The binder covered a largely nonpolar surface of a 4Fe-4S ferredoxin-type domain-containing protein from Actinomycetota, made up of a cysteine-bearing loop, the short helix after it, a pair of strands and a separate loop near the C-terminus. All structures and binding outcomes described here were computed, and none was measured.

Target sequence: MAKKKIVLHFPEESIDKPITYHLVKDYGLIPNILRAKIDENEGTLVMDLEGPKEKIDEAIEFLKEQHVTVQEAIKDIVVDRDICVDCGSCVGVCRPGALSINVDDWTLVFDQEACIFCRLCIDTCPVRAIKLMF

Starting design, an 85-residue helical minibinder: GNRKAYLRRKVKELIENELRIFARENGLPPSYVIRRFKIDIKELERQLERMVDKILRKIPRLSIRLIIEILIFRIRFYLRLRRRA

Predicted structure:
């Protein structure tokens, strides 16, 4: 039995497909949705898949066949507080609002539970304080 | 090094320039913008001076040009927050 964290990006044509149903019924997996962000024309799900490794691999291929983009090697996004200068550059690119500024002390706040792993913040940081950690 | 003294003088110039741009974007005179959005210039200056000190302590070899870009972004972020409030 294995457990794998994945990020699914749905284009408009894939939003109405019952993929969670198929993950359970056809592959015998236990999907646990950790985060979701659905816009008018696209969607993102962060989930854990639990089950036999072979079935997880098969389900990922099924998802790709349904035109769902799958990110499989998810590393935590971490802000290095020793390098961060609290400029707020990353807040501007963080669409789910996982990165924000605490206006009381003007420090960067990272809500890991809101993060959708888009990685846009890594390249925008002028001091490279935002890193991937495994 | 006079990098710190230069950057502290630059802070005042950057705030003035960014306020002028912000006022133009909102169709208002700069002095009215300060009152309308309750902008605390003195506190913003202090916050940016602390940011300069933080950058020079943490990343002492960061280029002046990049430090100025960071300061400009910080000012713009503050102004956008005041407009939303």
């Amino acid at each position: 039995m294995a457990k794998k964290k994945i990020v699914l990006h749905f284009p408009e044509e894939s939003i109405d497909k019952p993929i969670t149903y198929h993950l359970v019924k056809d592959y015998g997996l236990i999907p646990n949705i950790l985060r979701a962000k659905i816009d008018e024309n696209e969607g993102t799900l962060v989930m854990d898949l639990e089950g036999p490794k072979e079935k997880i691999d098969e389900a990922i291929e099924f998802l790709k066949e349904q035109h769902v983009t799958v990110q499989e090697a998810i590393k935590d996004i971490v802000v290095d507080r020793d390098i961060c200068v609290d400029c707020g550059s990353c807040v501007g690119v963080c669409r789910p609002g996982a990165l924000s500024i605490n206006v009381d002390d003007w420090t960067l706040v990272f809500d890991q539970e809101a993060c959708i792993f888009c990685r846009l913040c890594i390249d925008t940081c002028p001091v490279r304080a935002i890193k991937l950690m495994f | 090094g006079n990098r710190k003294a230069y950057l502290r003088r630059k802070v005042k110039e950057l705030i003035e320039n960014e306020l002028r741009i912000f006022a133009r974007e909102n169709g208002l005179p700069p002095s009215y913008v300060i009152r309308r959005f309750k902008i605390d210039i003195k506190e913003l200056e202090r916050q940016l001076e602390r940011m300069v000190d933080k950058i020079l302590r943490k990343i002492p070899r960061l280029s002046i040009r990049l430090i100025i870009e960071i300061l400009i972004f910080r000012i713009r972020f503050y102004l956008r927050l005041r407009r939303r409030a």

At the start, the binder's helix 3 ran along the target loop from R81 to C87, and the loop after that helix reached target V127. Helix 4 lay across target P126, G88, S89, V91, I101 and W106. Every change was made in the binder, and each variant was built on and compared with the current lead, initially the starting design.

The Q47→L, I55→G, F77→D variant was predicted to bind far worse. In the lead, binder Q47 had grazed target W106, I55 had rested on target V85, and F77 had lain against target G88, V91, I101 and W106. The variant could not be placed reliably on the target, so its contacts were unknown. Removing a nonpolar side chain and bringing a charge to a nonpolar patch were both plausible causes.

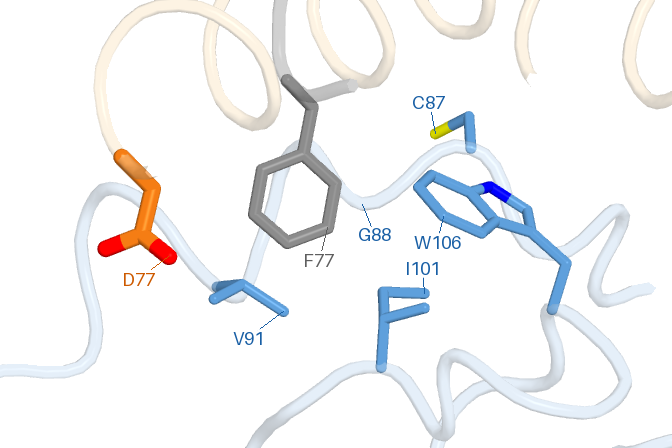
F77→D laid onto the earlier pose near target G88, V91, I101 and W106, with the old side chain gray, the new one orange and target residues blue. Dashes in these pictures mark polar contacts in a single prediction; a bond that most other predictions lack is treated as absent in the text.

The computed verdict on L66→T with F77→Y was reduced binding. The shorter threonine only brushed target P126, where leucine had packed. The tyrosine kept target V91 and I101 and hydrogen-bonded to the I101 backbone, but lost G88 and W106. The new bond apparently did not repay the lost packing, though either change could have been responsible.

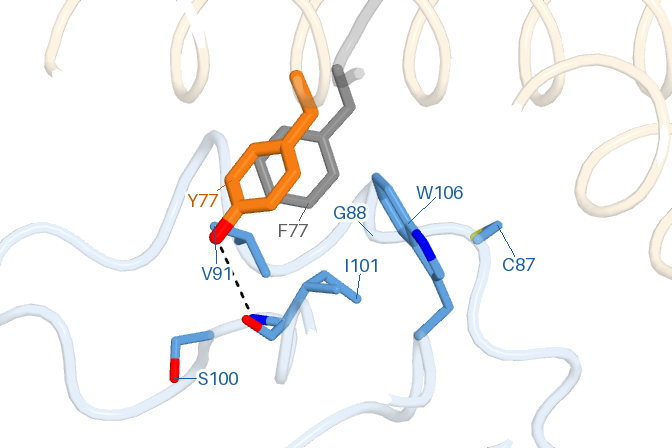
F77→Y beside target G88, V91, I101 and W106.

For I55→L, the predicted effect on binding was favorable. Both side chains packed on target V85, but the neighbors rearranged. Binder M51 also reached V85, while binder K54 gave up its salt bridge to target D86 and took over from K58 in hydrogen-bonding to the backbone of target R81 and C84. Leucine, which branches farther from the backbone, may have seated helix 3 more comfortably. This variant became the current lead.

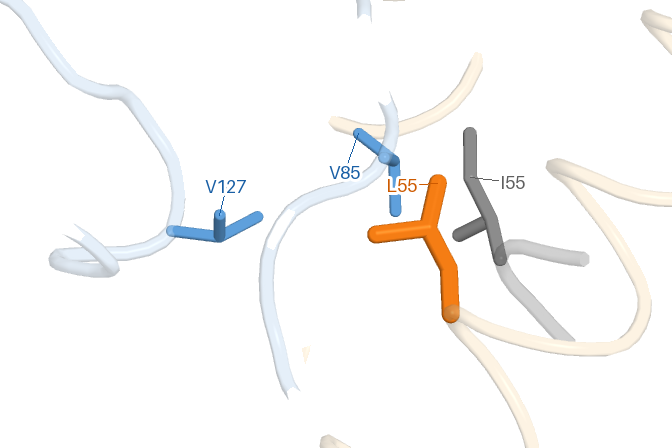
I55→L beside target V85 and V127.

With F73→I and L81→I, the binder outperformed the current lead in the predictions. Binder F73 had covered target C87, G88 and S89, and the isoleucine kept C87 and S89. Binder position 81 stayed on target W106, while binder F77 lost touch with it. Compact branched side chains may have fitted better, but the contacts showed no clear reason for the gain. Both changes were carried forward.

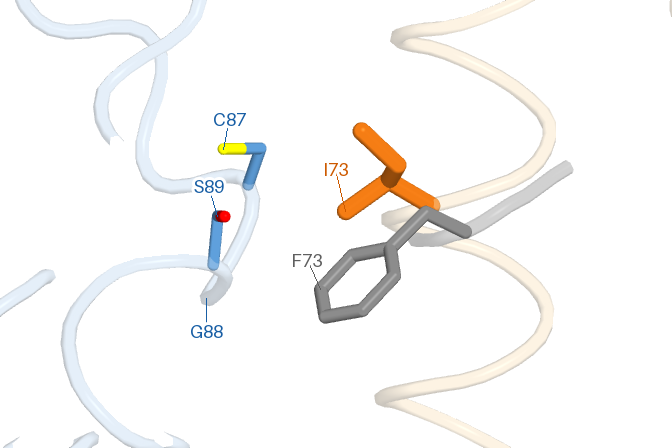
F73→I beside target C87, G88 and S89.

The combination of E43→Y, R74→I and R80→Q was classed as strongly affinity-reducing in the model. Binder position 43, previously without steady contact, now packed on target W106 and hydrogen-bonded to the backbone of target V103. I74 touched target C87 and W106 as the arginine had, and position 80 stayed off the interface. The pose shifted, however, and binder K54 traded its bonds to the target R81 and C84 backbone for a bond to V85. The new contacts may have come at the price of a poorer overall fit.

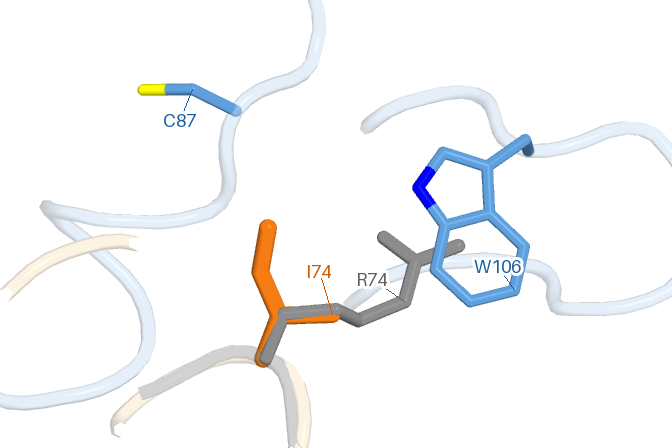
R74→I near target C87 and W106, with the old binder laid onto the new pose.

Predicted engagement of the target by the F77→W variant stayed about the same. Tryptophan kept the phenylalanine's contacts with target G88, V91 and I101 and added a hydrogen bond to the G88 backbone. Binder I81 gained target I101 and V103, while binder I59 lost target I83. The site had room for a larger ring but did not seem to reward it, and the lead was kept.

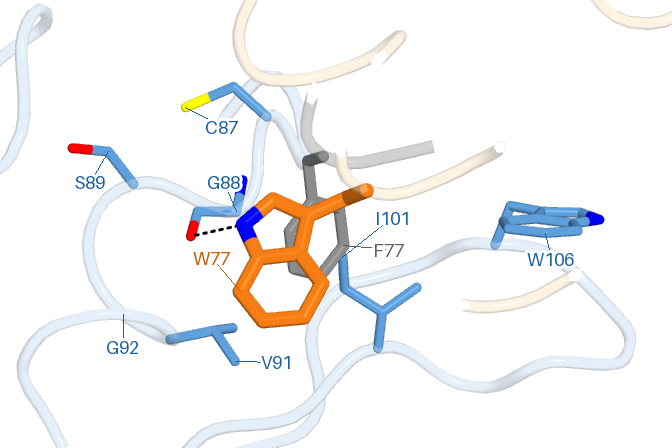
F77→W beside target G88, V91 and I101.

The F77→N variant was expected to bind about as well as the lead. Asparagine gave up target V91 and I101, stayed on G88 and hydrogen-bonded to the backbone of C87 and G88, while binder I81 picked up target I101. These gains may have offset the lost ring, which was evidently dispensable here. The change was not retained.

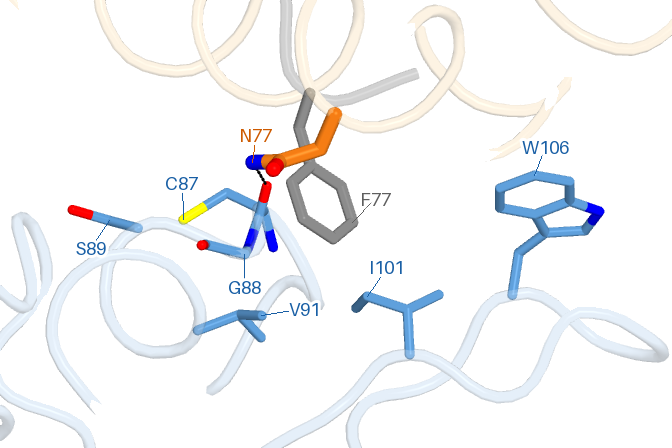
F77→N beside target C87, G88, V91 and I101.

For V52→I with I59→H, the computed verdict was essentially unchanged binding. Binder position 52 had no steady contact before or after. Histidine preserved the isoleucine's packing on target I83 and V127 and added a hydrogen bond to the I83 backbone. The binder's lysines returned to their starting arrangement, with K54 on target D86 and K58 on the R81 and C84 backbone, and binder M51 left target V85. The exchanges seemed to balance, and the lead stood.

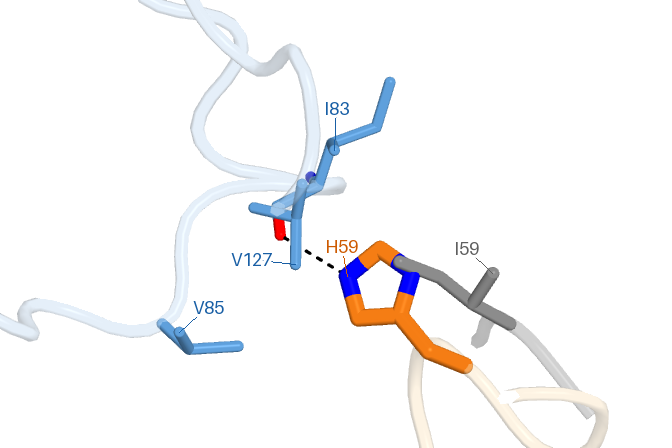
I59→H beside target I83, V85 and V127.

Together, Q47→V, L55→V and I81→L had no clear effect on predicted binding. The valines kept their predecessors' contacts, position 47 with target W106 and position 55 with target V85. Binder L81 only skimmed target V103 and W106, where isoleucine had packed on W106. The lysines and M51 of the binder again reverted to their starting contacts. Smaller nonpolar side chains on helix 3 appeared tolerable in this combination, but none of the changes was kept.

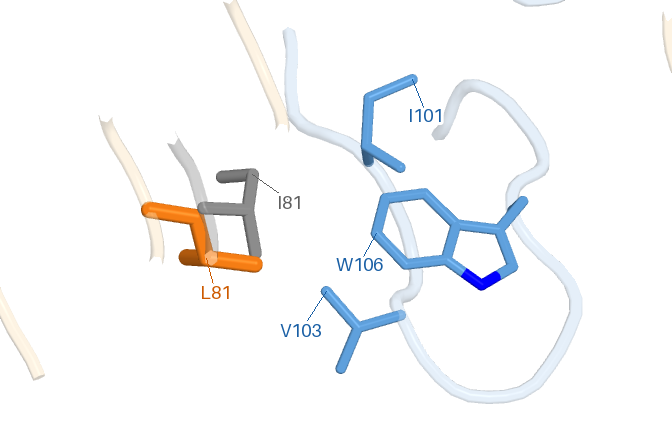
I81→L beside target I101, V103 and W106.

With M51→W and K54→M, the modelled binder fell far short of the current lead. Tryptophan retained the methionine's packing on target V85 and C87 and added a bond to the V85 backbone. M54 hardly reached V85 and, lacking an amino group, could not make the lysine's bonds to the target R81 and C84 backbone. Binder K58 took those over, and binder Q47 lost target W106. Either the added bulk or the missing charge near target D86 could have been costly.

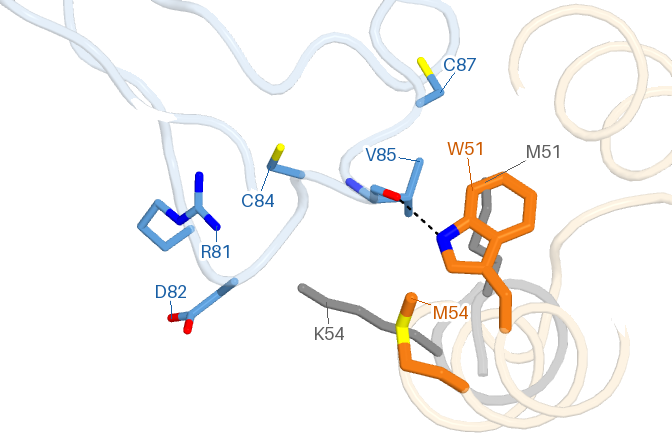
M51→W and K54→M beside target R81, C84, V85 and C87.

Prediction classed I70→T with I73→V as affinity-reducing. Binder T70 still packed on target P126 and additionally reached C87, V73 kept target C87 and S89, and binder F77 regained target W106. Lost partners therefore did not explain the decline. Both replacements were smaller and one was polar, so they may have buried less nonpolar surface.

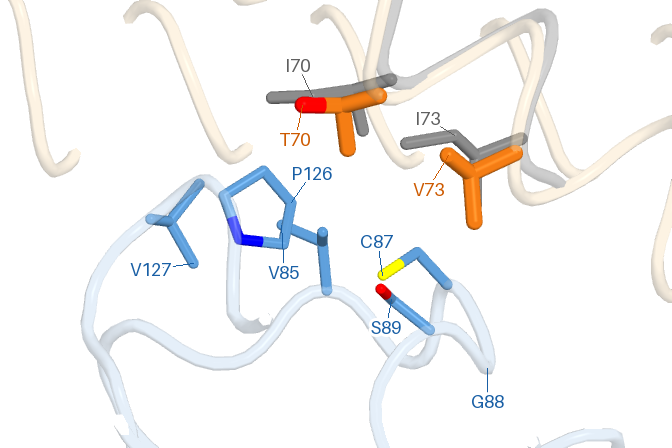
I70→T and I73→V beside target C87, S89 and P126.

Computed engagement by the F77→L, I81→L variant waned sharply. Binder L77 kept target G88 and I101 but lost V91, binder L81 added target I101 to W106, and binder I59 slipped off target I83. These modest differences did not account for so large a drop, particularly as asparagine at 77 had also lost V91 without penalty.

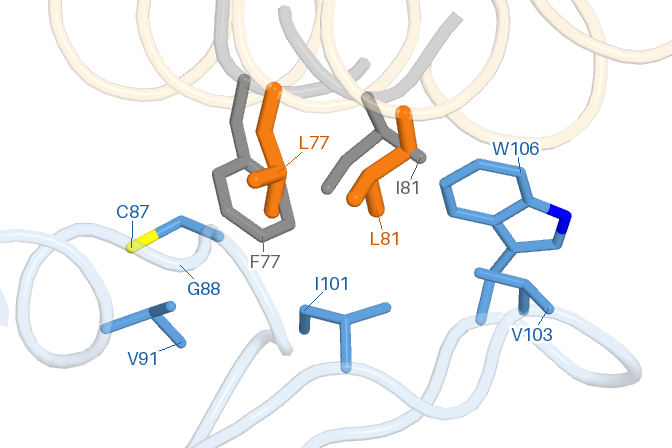
F77→L and I81→L beside target G88, V91, I101 and W106.

The I81→K variant was predicted to bind worse. Lysine still packed on target W106, and binder F77 regained that residue too. A flexible chain ending in a charge was probably a poorer match than isoleucine for the nonpolar surface around the tryptophan.

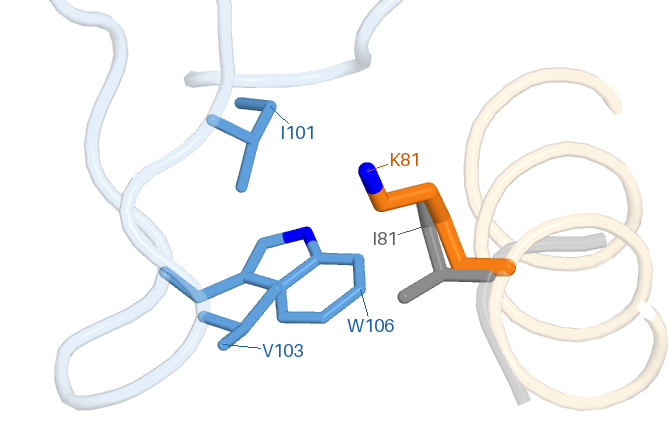
I81→K beside target I101, V103 and W106.

The modelled verdict on I73→K was greatly reduced binding. Isoleucine had sat against target C87 and S89, whereas lysine made only glancing contact with them, and binder I59 lost target I83. This lone change suggested that position 73 needed close nonpolar packing and offered no partner for a positive charge.

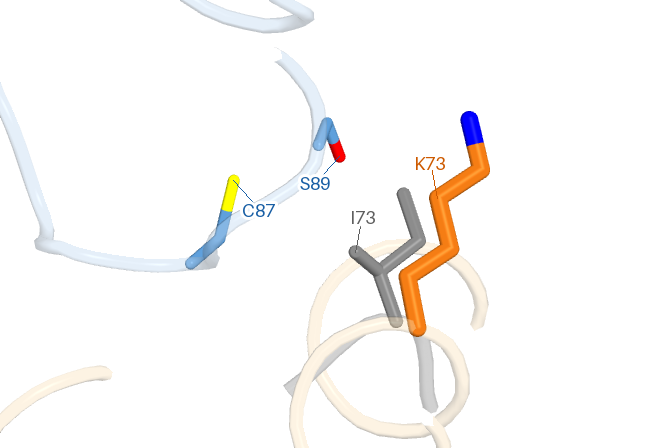
I73→K beside target C87 and S89.

The predicted effect of R74→P with I81→N was strongly unfavorable. Both binder positions lost target W106: proline kept only target C87, and asparagine just grazed target V103. Binder L44 reached W106 instead, amid other rearrangements that took binder F77 off target G88. Proline lacks the backbone hydrogen that a helix relies on, so distortion of helix 4 may have compounded the lost packing.

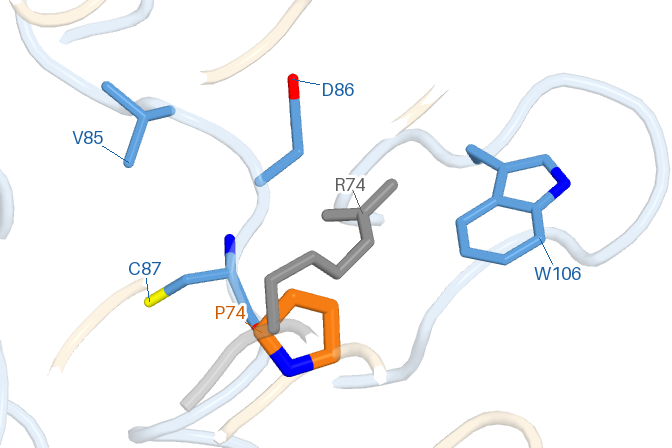
R74→P beside target C87 and W106.

Carrying S31→E, I59→H and F77→V, the binder was computed to outperform the current lead. Position 31, in helix 2, had no steady target contact in either form. H59 again added a bond to the target I83 backbone while packing on I83 and V127, and V77 kept only target G88, giving up V91 and I101. The binder's lysines and M51 resumed their starting contacts. H59 had earlier appeared in a neutral variant and the other changes were never tried alone, so the source of the gain remained uncertain. All three were carried forward.

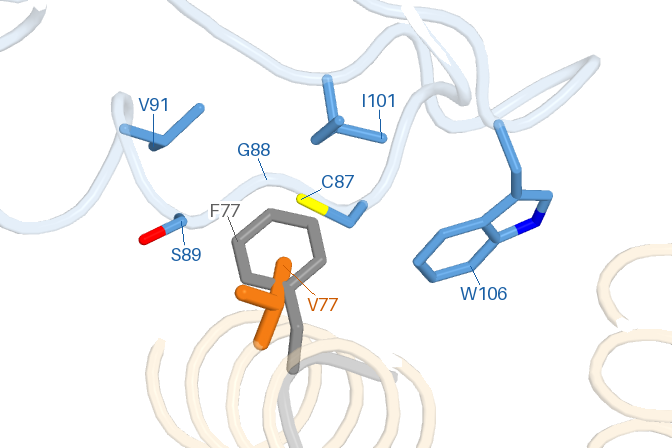
F77→V beside target G88, V91 and I101.

The set A5→I, I70→L and R83→A was classed as affinity-reducing by prediction. Binder positions 5 and 83 made no steady target contact before or after, and L70 kept target P126 while adding C87. The contacts did not explain the loss, which could have come from the shape of leucine or from effects within the binder.

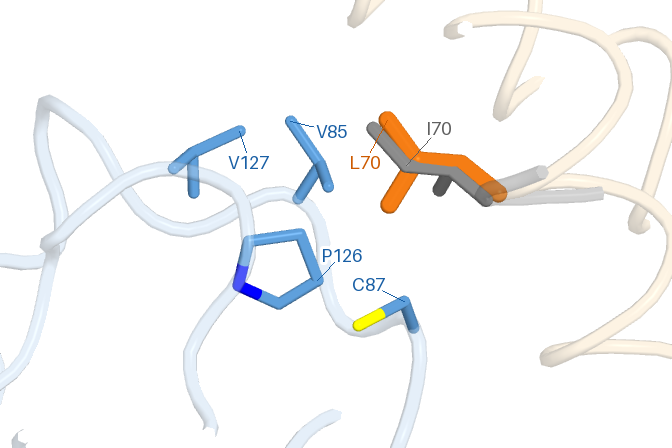
I70→L beside target C87 and P126.

The best design overall was the lead carrying S31→E, I55→L, I59→H, F73→I, F77→V and L81→I. It had a confidently modelled interface and was predicted to bind far better than the starting design.

Final design: GNRKAYLRRKVKELIENELRIFARENGLPPEYVIRRFKIDIKELERQLERMVDKLLRKHPRLSIRLIIEILIIRIRVYLRIRRRA

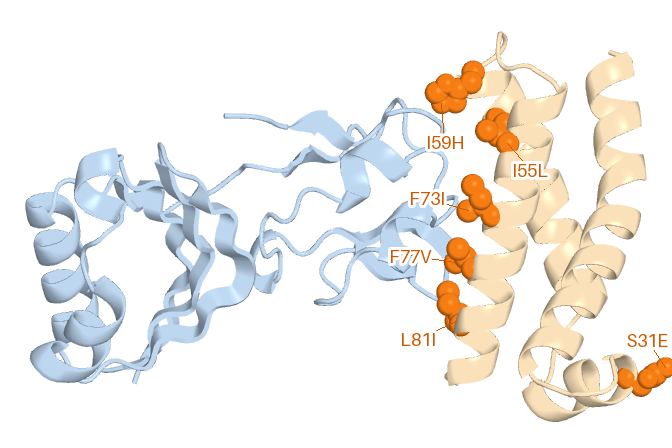
The whole final complex, with the target pale blue, the binder pale orange and side chains that differ from the start as orange spheres.

Along the target's cysteine-bearing loop, the predictions favored nonpolar packing bordered by polar contacts. Binder L55 rested on target V85 and M51 on target C87, while binder K54 paired with target D86 and K58 bonded to the R81 and C84 backbone. The lysines could swap the backbone role, and neither arrangement was consistently better. At binder position 59, isoleucine or histidine could cover target I83 and V127.

On helix 4, the predictions favored isoleucines: at 70 against target P126, at 73 against target C87 and S89, and at 81 against target I101 and W106. Binder Q47, R74 and Y78 completed the cover of W106. Position 77, over target G88, was more permissive, accepting aromatic rings or asparagine and ending as valine, although variants containing aspartate, tyrosine or leucine there fared worse. The clearest thing to avoid was lysine at binder position 73 or 81. Glycine at 55, proline at 74 and tryptophan at 51 with loss of K54 were also suspect, though seen only in combinations. Extra hydrogen bonds or contacts did not by themselves bring better predicted binding.